# Redesigning a two-helix grip on a *Vibrio* DUF4200 protein

The target is a DUF4200 domain-containing protein from the *Vibrio harveyi* group.

Target sequence: MKTKLILSALSLTLLGGCASTYIPQPAPESVAQNLVMLPMAARKCNMEPFVIANLDGAIEYSKSTWASEPERYTAMYNYLIKHAETFDFTPEYCKDVEIAAYKFIREADAHRQKVERNAQIQRENQRQLNQDLKDLNRDLQHMNRDNMQMYQNMQRNNRQCLTNSYTGITTCV

Starting binder sequence: SILSPEEVREIVEELREESGLPASAIAYAFQQRMFRAVLSEPGLSPEEQGELLLRMMRAQKEIVEELEEQ

Folding the sequences together gives this model.
């Protein structure tokens, strides 16, 4: 695939992650690679244990967020780590691995923060909607009470009784 | 399926041209290219996918060593 097409696909994937209804999406190609190759390579390159721990966290987050076959990626990793001694982890390769690991950690953390912020906004929108519905219901109850009182007055029966639908209490004026 | 030695060499040369790096410095980029190919191949078990990746990385190392001896 030519590099121009890769940029287009990445943009579409990012837009899909902001929906209010969460549906797991297929992992971008780069994420799938990171789920398998980075954890093996980071260990073989003897990266700092703290960095490896953060990388593992980013991988678990990404599996729960995007992966349609997380068990497959785990099985590939397990195979690679067992057989990786046959590959030469040069200083040049390990430098690229370190850069990729930090990038992936930052990207996963940024996505998690975006999702948490969107969830907070959604909760606030739901609270506002609930309040608006309560206010509307109160206004409708007041209007219904006023209309009933006017109708009963017109019929020369001034005894007006309303039953509160929430409490079941009947109040006569 | 499995890339031939000629196909591996072609990819190595493409990556050298695209990156401007010597053959000895492109192993990570080669790995990325091979991972895309392996995941797109239907009918492979995870273990088969892992073995294919390792074989292609070994083939890339051999080609780099050959090129550096020239």

Every structure and every binding outcome described here is a computed prediction; none has been measured in a laboratory.

## Helix 3 beside the target's Phe87 and Asp88

The first variant carries one substitution, Lys61→Arg, on the binder's helix 3. In the starting design, Lys61 packs against the target's Asp88. In the event of Lys61→Arg, affinity for the target will probably increase, so this variant becomes the template. Arg61 now lies against Phe87 and hydrogen-bonds to the backbone of Asp88, while the binder's Tyr28 gains contact with Leu38. The positive charge is unchanged, so the likely benefit is arginine's larger head group, which has more surface to offer an aromatic neighbor.

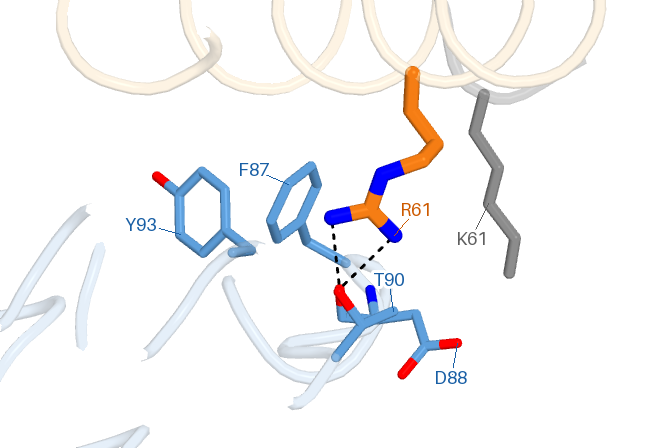
Lys61→Arg, with the old side chain in gray, the new one in orange and target residues Phe87, Asp88, Thr90 and Tyr93 in blue. The close-ups each come from a single predicted structure, whose polar contacts are dashed; some don't hold up in repeat predictions, and the text doesn't count them.

## Helix 3 at Tyr79, with neighbors on both helices

The next variant combines Glu51→Leu and Leu53→Val on helix 3. Glu51 hydrogen-bonds to and packs on the target's Tyr79; Leu53 fills space against Met37 and Leu80. In our computational screen, the pair was predicted to weaken binding severely, and the template stands. The model no longer places the binder with confidence. Leucine cannot replace glutamate's hydrogen bond, and valine is smaller than leucine, but the two effects cannot be separated here.

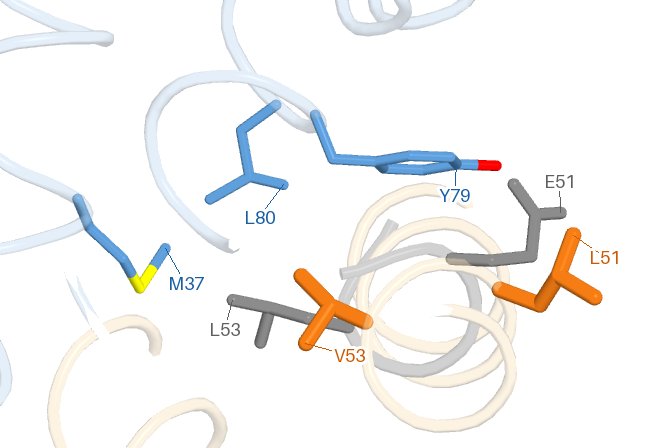
Glu51→Leu and Leu53→Val laid onto the earlier design's pose, with target residues Met37, Tyr79 and Leu80.

Three substitutions come next: Ala29→Met on helix 2, Leu44→Asn in the loop, and Glu51→Lys. Ala29 only grazes the target's Asp96, Leu44 uses its backbone to hydrogen-bond to Arg72, and Glu51 holds Tyr79 as before. Honestly, the triple mutant looks like a large step backward in the predictions, and it is set aside. No reliable interface remains to inspect. Lysine reverses the charge at position 51, a plausible contributor, though the other two changes may matter as well.

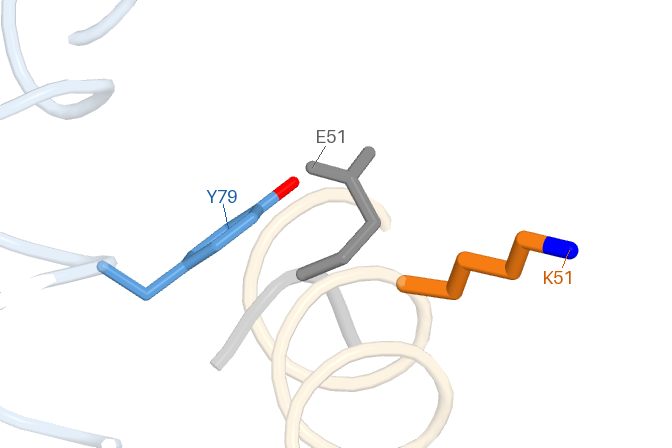
Glu51→Lys laid onto the earlier design's pose, with target residue Tyr79.

Another triple pairs Ala27→Gly and Ala29→Lys on helix 2 with Glu51→Arg on helix 3. Ala27 packs on the target's Tyr93 and makes a backbone hydrogen bond to Asp96; Ala29 sits at the edge of Asp96, and Glu51 contacts Tyr79. With these three changes, the predicted affinity of the binder for the target falls steeply, and the template is kept. The binding pose becomes uncertain. Arginine again swaps a negative charge for a positive one beside Tyr79, but blame cannot be assigned within the set.

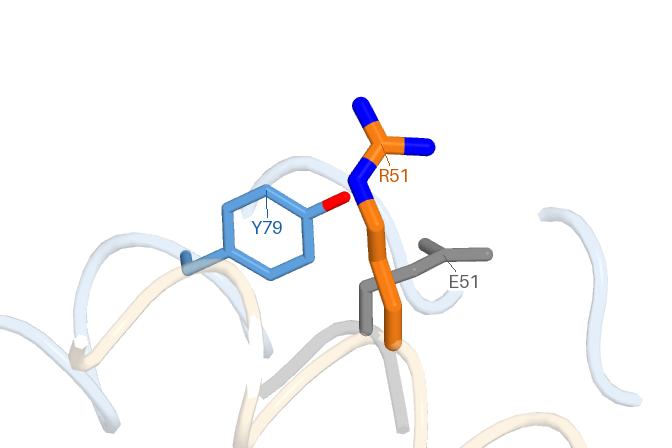
Glu51→Arg laid onto the earlier design's pose, with target residue Tyr79.

Glu51→Tyr is then joined by Arg61→Val. Glu51 has its hydrogen bond and packing at Tyr79; Arg61 has Phe87 and the backbone of Asp88. Where both changes are made, this binder's predicted affinity slips a long way, and the template is unchanged. The modelled interface is no longer dependable. Valine has no polar group with which to replace Arg61's hydrogen bond, which probably hurts, but the tyrosine may be equally costly.

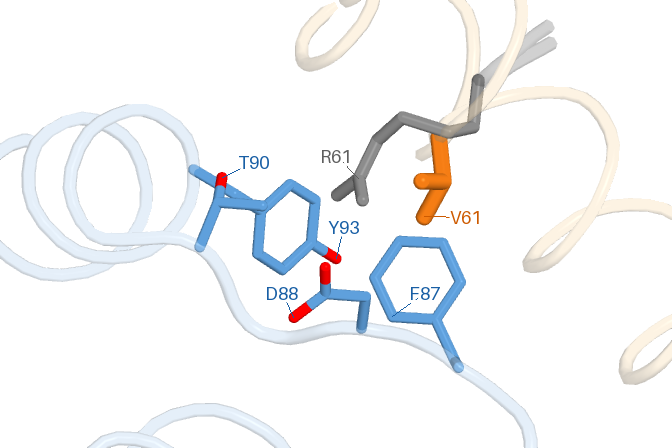
Arg61→Val laid onto the earlier design's pose, with target residues Phe87, Asp88, Thr90 and Tyr93.

The following variant brings together Tyr28→Asn on helix 2, Leu44→Phe in the loop and Glu51→Asp on helix 3. Tyr28 packs on the target's Gln33, Met37, Leu38, Asp96, Val97 and Ala100, and hydrogen-bonds to the backbone of Leu38; its own backbone bonds to Asp96. Leu44 reaches Arg72 through its backbone, and Glu51 touches Tyr79. The predicted affinity conferred by this trio trails that of the template by a wide margin, so nothing is carried forward. The model finds no trustworthy arrangement. Asparagine is much smaller than tyrosine and aspartate is shorter than glutamate, so lost reach is a reasonable guess at either site.

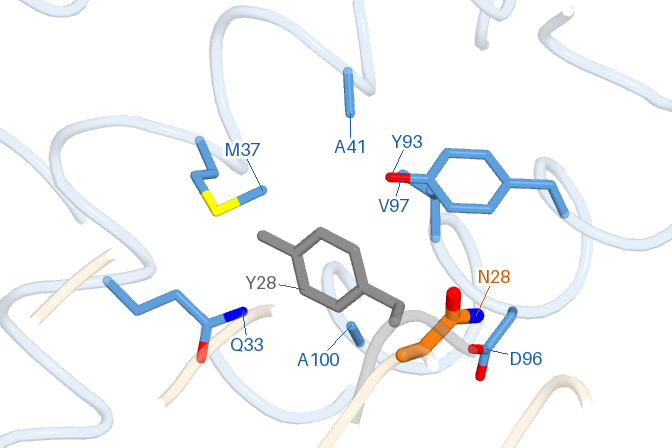
Tyr28→Asn laid onto the earlier design's pose, with target residues Gln33, Met37, Ala41, Tyr93, Asp96, Val97 and Ala100.

## Helix 2 along Tyr73 and Glu29

Two conservative substitutions on helix 2 follow: Ile26→Leu and Leu39→Met. Ile26 makes only marginal contact with the target's Asp96, and Leu39 packs on Tyr73. In the event of this double change, affinity for the target will probably increase, and the variant becomes the new template. Met39 now rests on Met76, Leu26 has no lasting contact, and Tyr28 gives up Asp96 and Val97. The contacts do not explain the gain, and the two substitutions are not separated.

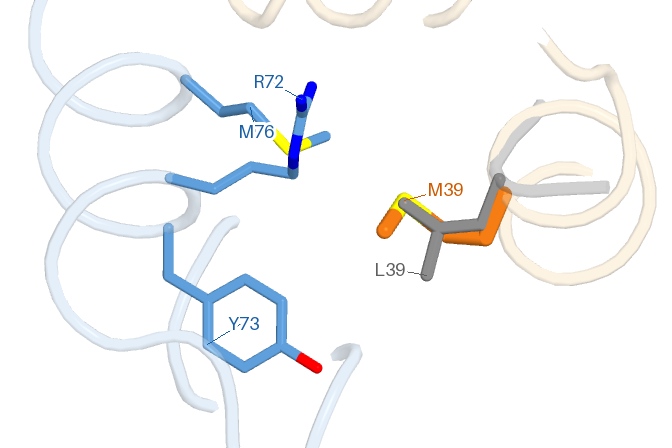
Leu39→Met, with target residues Arg72, Tyr73 and Met76.

Arg36→Lys is tested alone on helix 2. Arg36 packs on the target's Glu29 and forms a salt bridge with it. In our computational screen, Arg36→Lys was predicted to leave binding about unchanged, so the template keeps its arginine. Lys36 still packs on Glu29, though the salt bridge is no longer modelled. The retained positive charge opposite Glu29 probably suffices.

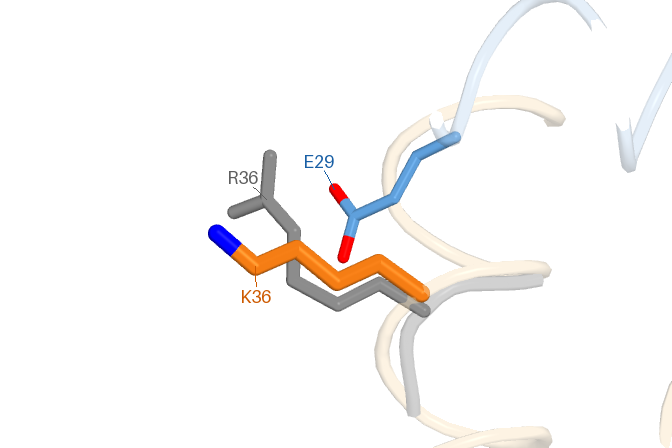
Arg36→Lys, with target residue Glu29.

## Helix 3 from Arg72 to Asp88

Gln49→Asp is also a single substitution, on helix 3. Gln49 hydrogen-bonds to the target's Arg72 and packs on Met76. Honestly, the Gln49→Asp mutant looks like a large step backward by prediction, and the template remains. The computed pose loses its certainty. Aspartate's negative charge might seem welcome near Arg72, but its side chain is shorter, and a charge is a poor partner for Met76; either could account for the loss.

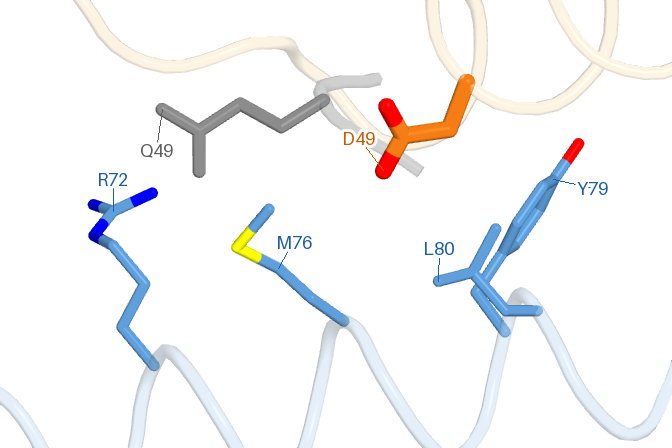
Gln49→Asp laid onto the earlier design's pose, with target residues Arg72, Met76, Tyr79 and Leu80.

Arg36→Lys returns, now with Arg58→Lys on helix 3. Arg36 has its salt bridge and packing at Glu29; Arg58 hydrogen-bonds to and packs on Thr86. With both changes, the predicted affinity of the binder for the target stays about where it was, and the template is retained. Lys36 keeps its packing without the salt bridge, Lys58 keeps both contacts with Thr86, and the binder's Leu54 loses Leu80. Positive charge is conserved at both sites, which fits the small effect.

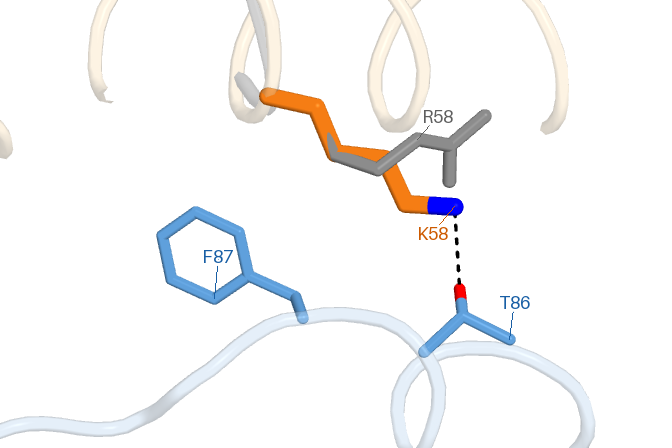
Arg58→Lys, with target residues Thr86 and Phe87.

Glu51→Ser now stands alone. Glu51 still hydrogen-bonds to and packs on Tyr79. Where Glu51→Ser is made, this binder's predicted affinity slips sharply, and the template holds. No confident interface survives. Serine is polar but much smaller, so polarity without reach is probably not enough.

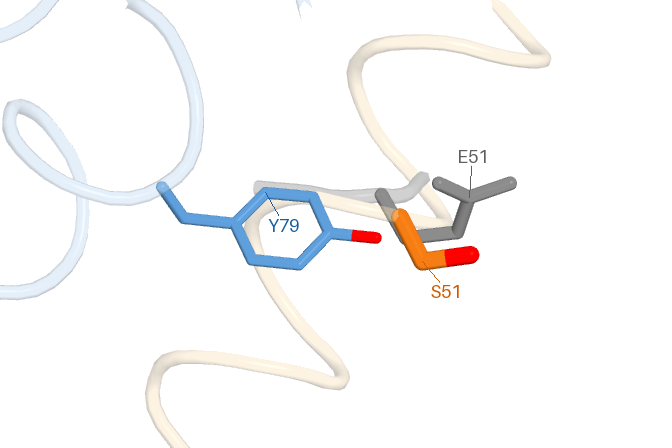
Glu51→Ser laid onto the earlier design's pose, with target residue Tyr79.

Glu51→Asp is next combined with Arg61→Leu. The first position serves Tyr79; the second covers Phe87 and hydrogen-bonds to the backbone of Asp88. The predicted affinity conferred by this pair trails that of the template by a wide margin, and neither change is adopted. Again the model cannot settle the complex. Aspartate keeps the charge but is shorter, while leucine discards a charge and a hydrogen bond; their shares are unknown.

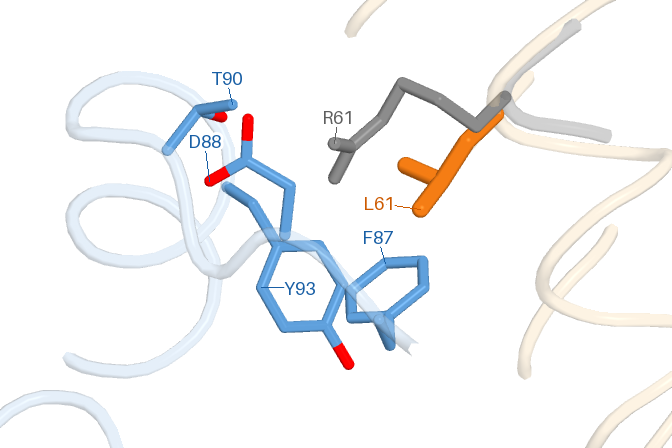
Arg61→Leu laid onto the earlier design's pose, with target residues Phe87, Asp88, Thr90 and Tyr93.

Arg58→Lys is then tried by itself, starting from the same hydrogen bond and packing at Thr86. In the event of Arg58→Lys, affinity for the target will probably stay put, and the template does too. Lys58 preserves both contacts, consistent with one positively charged side chain standing in for another.

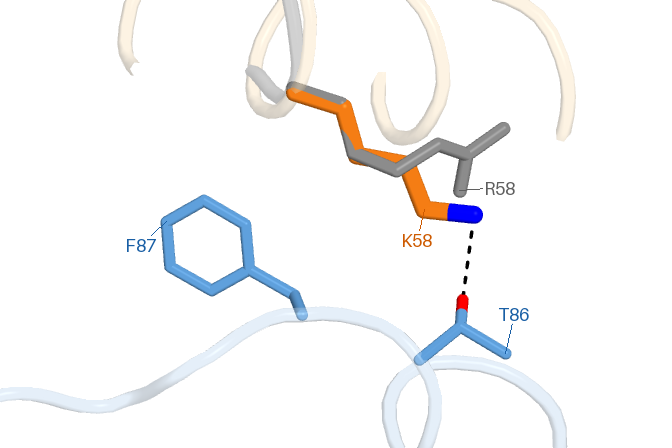
Arg58→Lys as a lone substitution, with target residues Thr86 and Phe87.

## Both helices, from Asp96 to Phe87

This variant joins Ala27→Asn and Tyr28→Leu on helix 2 with Arg58→His on helix 3. Ala27 packs on the target's Tyr93; Tyr28 packs on Gln33 and Ala100 and hydrogen-bonds to Asn34; Arg58 holds Thr86. In our computational screen, the trio was predicted to strengthen binding, and it becomes the template. Asn27 stays on Tyr93, Leu28 touches only Asp96, and His58 keeps Thr86 while adding Phe87. Leu54 loses Leu80. An aromatic histidine beside Phe87 may help, but no single change can claim the gain.

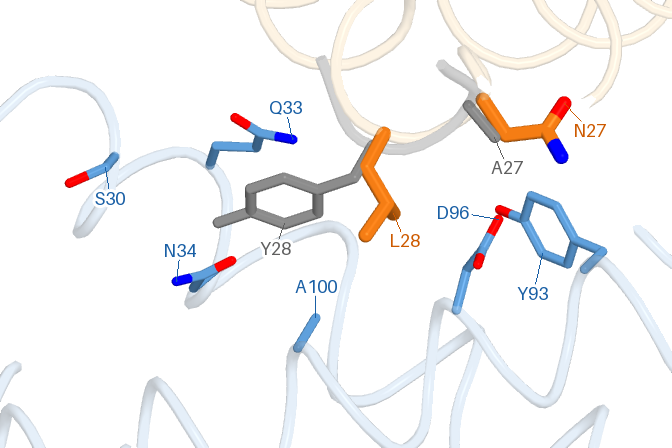
Ala27→Asn and Tyr28→Leu, with target residues Ser30, Gln33, Asn34, Tyr93, Asp96 and Ala100.

Helix 2 next receives Leu28→Gln and Phe35→Arg. Leu28 packs on Asp96, and Phe35 on Ala32, Gln33 and Val36. Honestly, the double mutant looks like a large step backward in the modelling, and the template is untouched. The pose is no longer well defined. Putting a charge where Phe35 meets Ala32 and Val36 is a likely problem, though Gln28 may contribute.

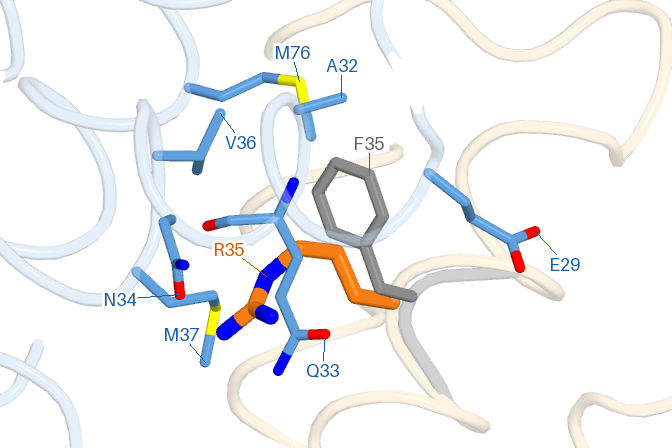
Phe35→Arg laid onto the earlier design's pose, with target residues Glu29, Ala32, Gln33, Asn34, Val36, Met37 and Met76.

Asn27→Gly on helix 2 is paired with Met57→Arg on helix 3. Asn27 packs on Tyr93, and Met57 on Phe87. With both changes, the predicted affinity of the binder for the target falls heavily, and the template persists. Neither new residue has a reliable modelled position. Glycine offers no side chain to Tyr93, and arginine brings charge to a greasy contact; either may be responsible.

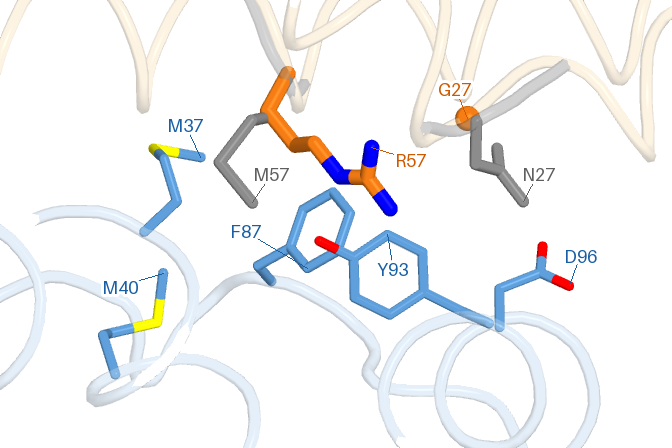
Asn27→Gly and Met57→Arg laid onto the earlier design's pose, with target residues Met37, Met40, Phe87, Tyr93 and Asp96.

Phe35→Asp and Glu51→Arg come together across the two helices. Phe35 covers Ala32, Gln33 and Val36; Glu51 packs on Tyr79, without a modelled hydrogen bond in this template. Where both are made, this binder's predicted affinity slips drastically, and the template stays. The interface cannot be placed confidently. Aspartate is small and charged where phenylalanine was large and nonpolar, a probable but unisolated cause.

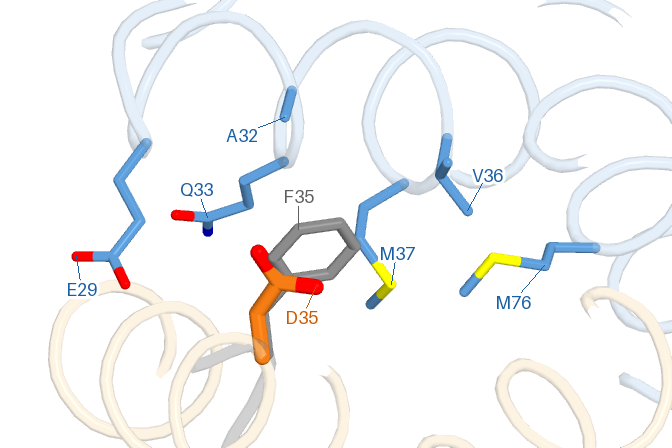
Phe35→Asp laid onto the earlier design's pose, with target residues Glu29, Ala32, Gln33, Val36, Met37 and Met76.

## Helix 3 at Arg72 and Ala75

Pro46→Thr is a single substitution on helix 3, where Pro46 packs on the target's Arg72 and Ala75. The predicted affinity conferred by Pro46→Thr trails that of the template, plainly though not drastically, and proline is kept. Thr46 touches Ala75 and Met76 but not Arg72. Leu44's backbone hydrogen bond to Arg72 and Gln49's packing on Met76 also disappear, while Leu28 gains Tyr93. Threonine's greater polarity may suit this patch less well, and the lost neighboring contacts fit the decline.

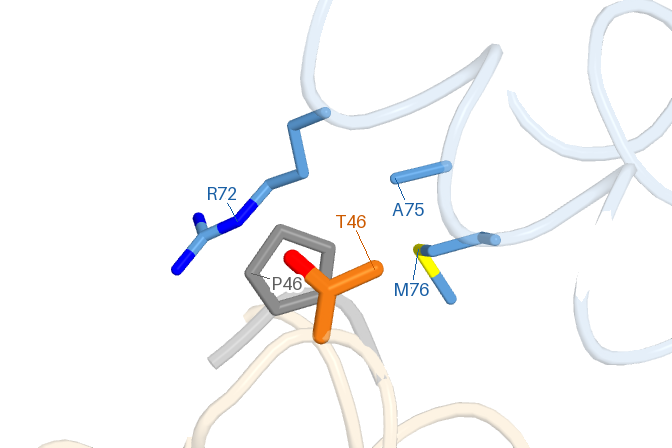
Pro46→Thr, with target residues Arg72, Ala75 and Met76.

## The complete interface

The best design overall is the variant that introduced Asn27, Leu28 and His58, built on the earlier Arg61, Leu26 and Met39. It is predicted to bind far better than the starting design, with a confidently modelled interface.

Final binder sequence: SILSPEEVREIVEELREESGLPASALNLAFQQRMFRAVMSEPGLSPEEQGELLLRMMHAQREIVEELEEQ

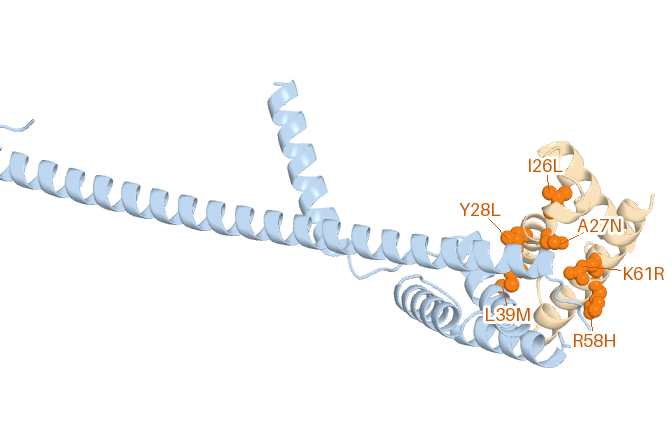
The whole final complex, with the target in pale blue, the binder in pale orange and side chains that differ from the start as orange spheres.

## What this target wants from a binder

The predictions favor a binder whose helix 3 meets Arg72, Met76 and Tyr79 with very particular side chains. Position 51 is the most demanding: leucine, lysine, arginine, tyrosine, aspartate and serine all fare far worse than glutamate. Only serine was tested alone, but together they suggest that both length and negative charge matter. Glutamine is favored at 49 over the shorter, charged aspartate, and proline at 46 over threonine.

Near Phe87 and Asp88, arginine at 61 is favored over lysine. Valine and leucine there appear only alongside changes at 51, so their own cost is unknown. Position 58 is more forgiving: arginine and lysine perform alike at Thr86, and histidine belongs to the best set. At 36, either positive side chain appears to satisfy Glu29.

Elsewhere the advice is more tentative. Large nonpolar side chains look sensible at 35, 53 and 57, and charges at 35 and 57 look risky, but every test there included another substitution. On helix 2, asparagine at 27, leucine at 28 and methionine at 39 belong to favorable combinations whose individual contributions remain unresolved. What the predictions most consistently advise against is disturbing Glu51.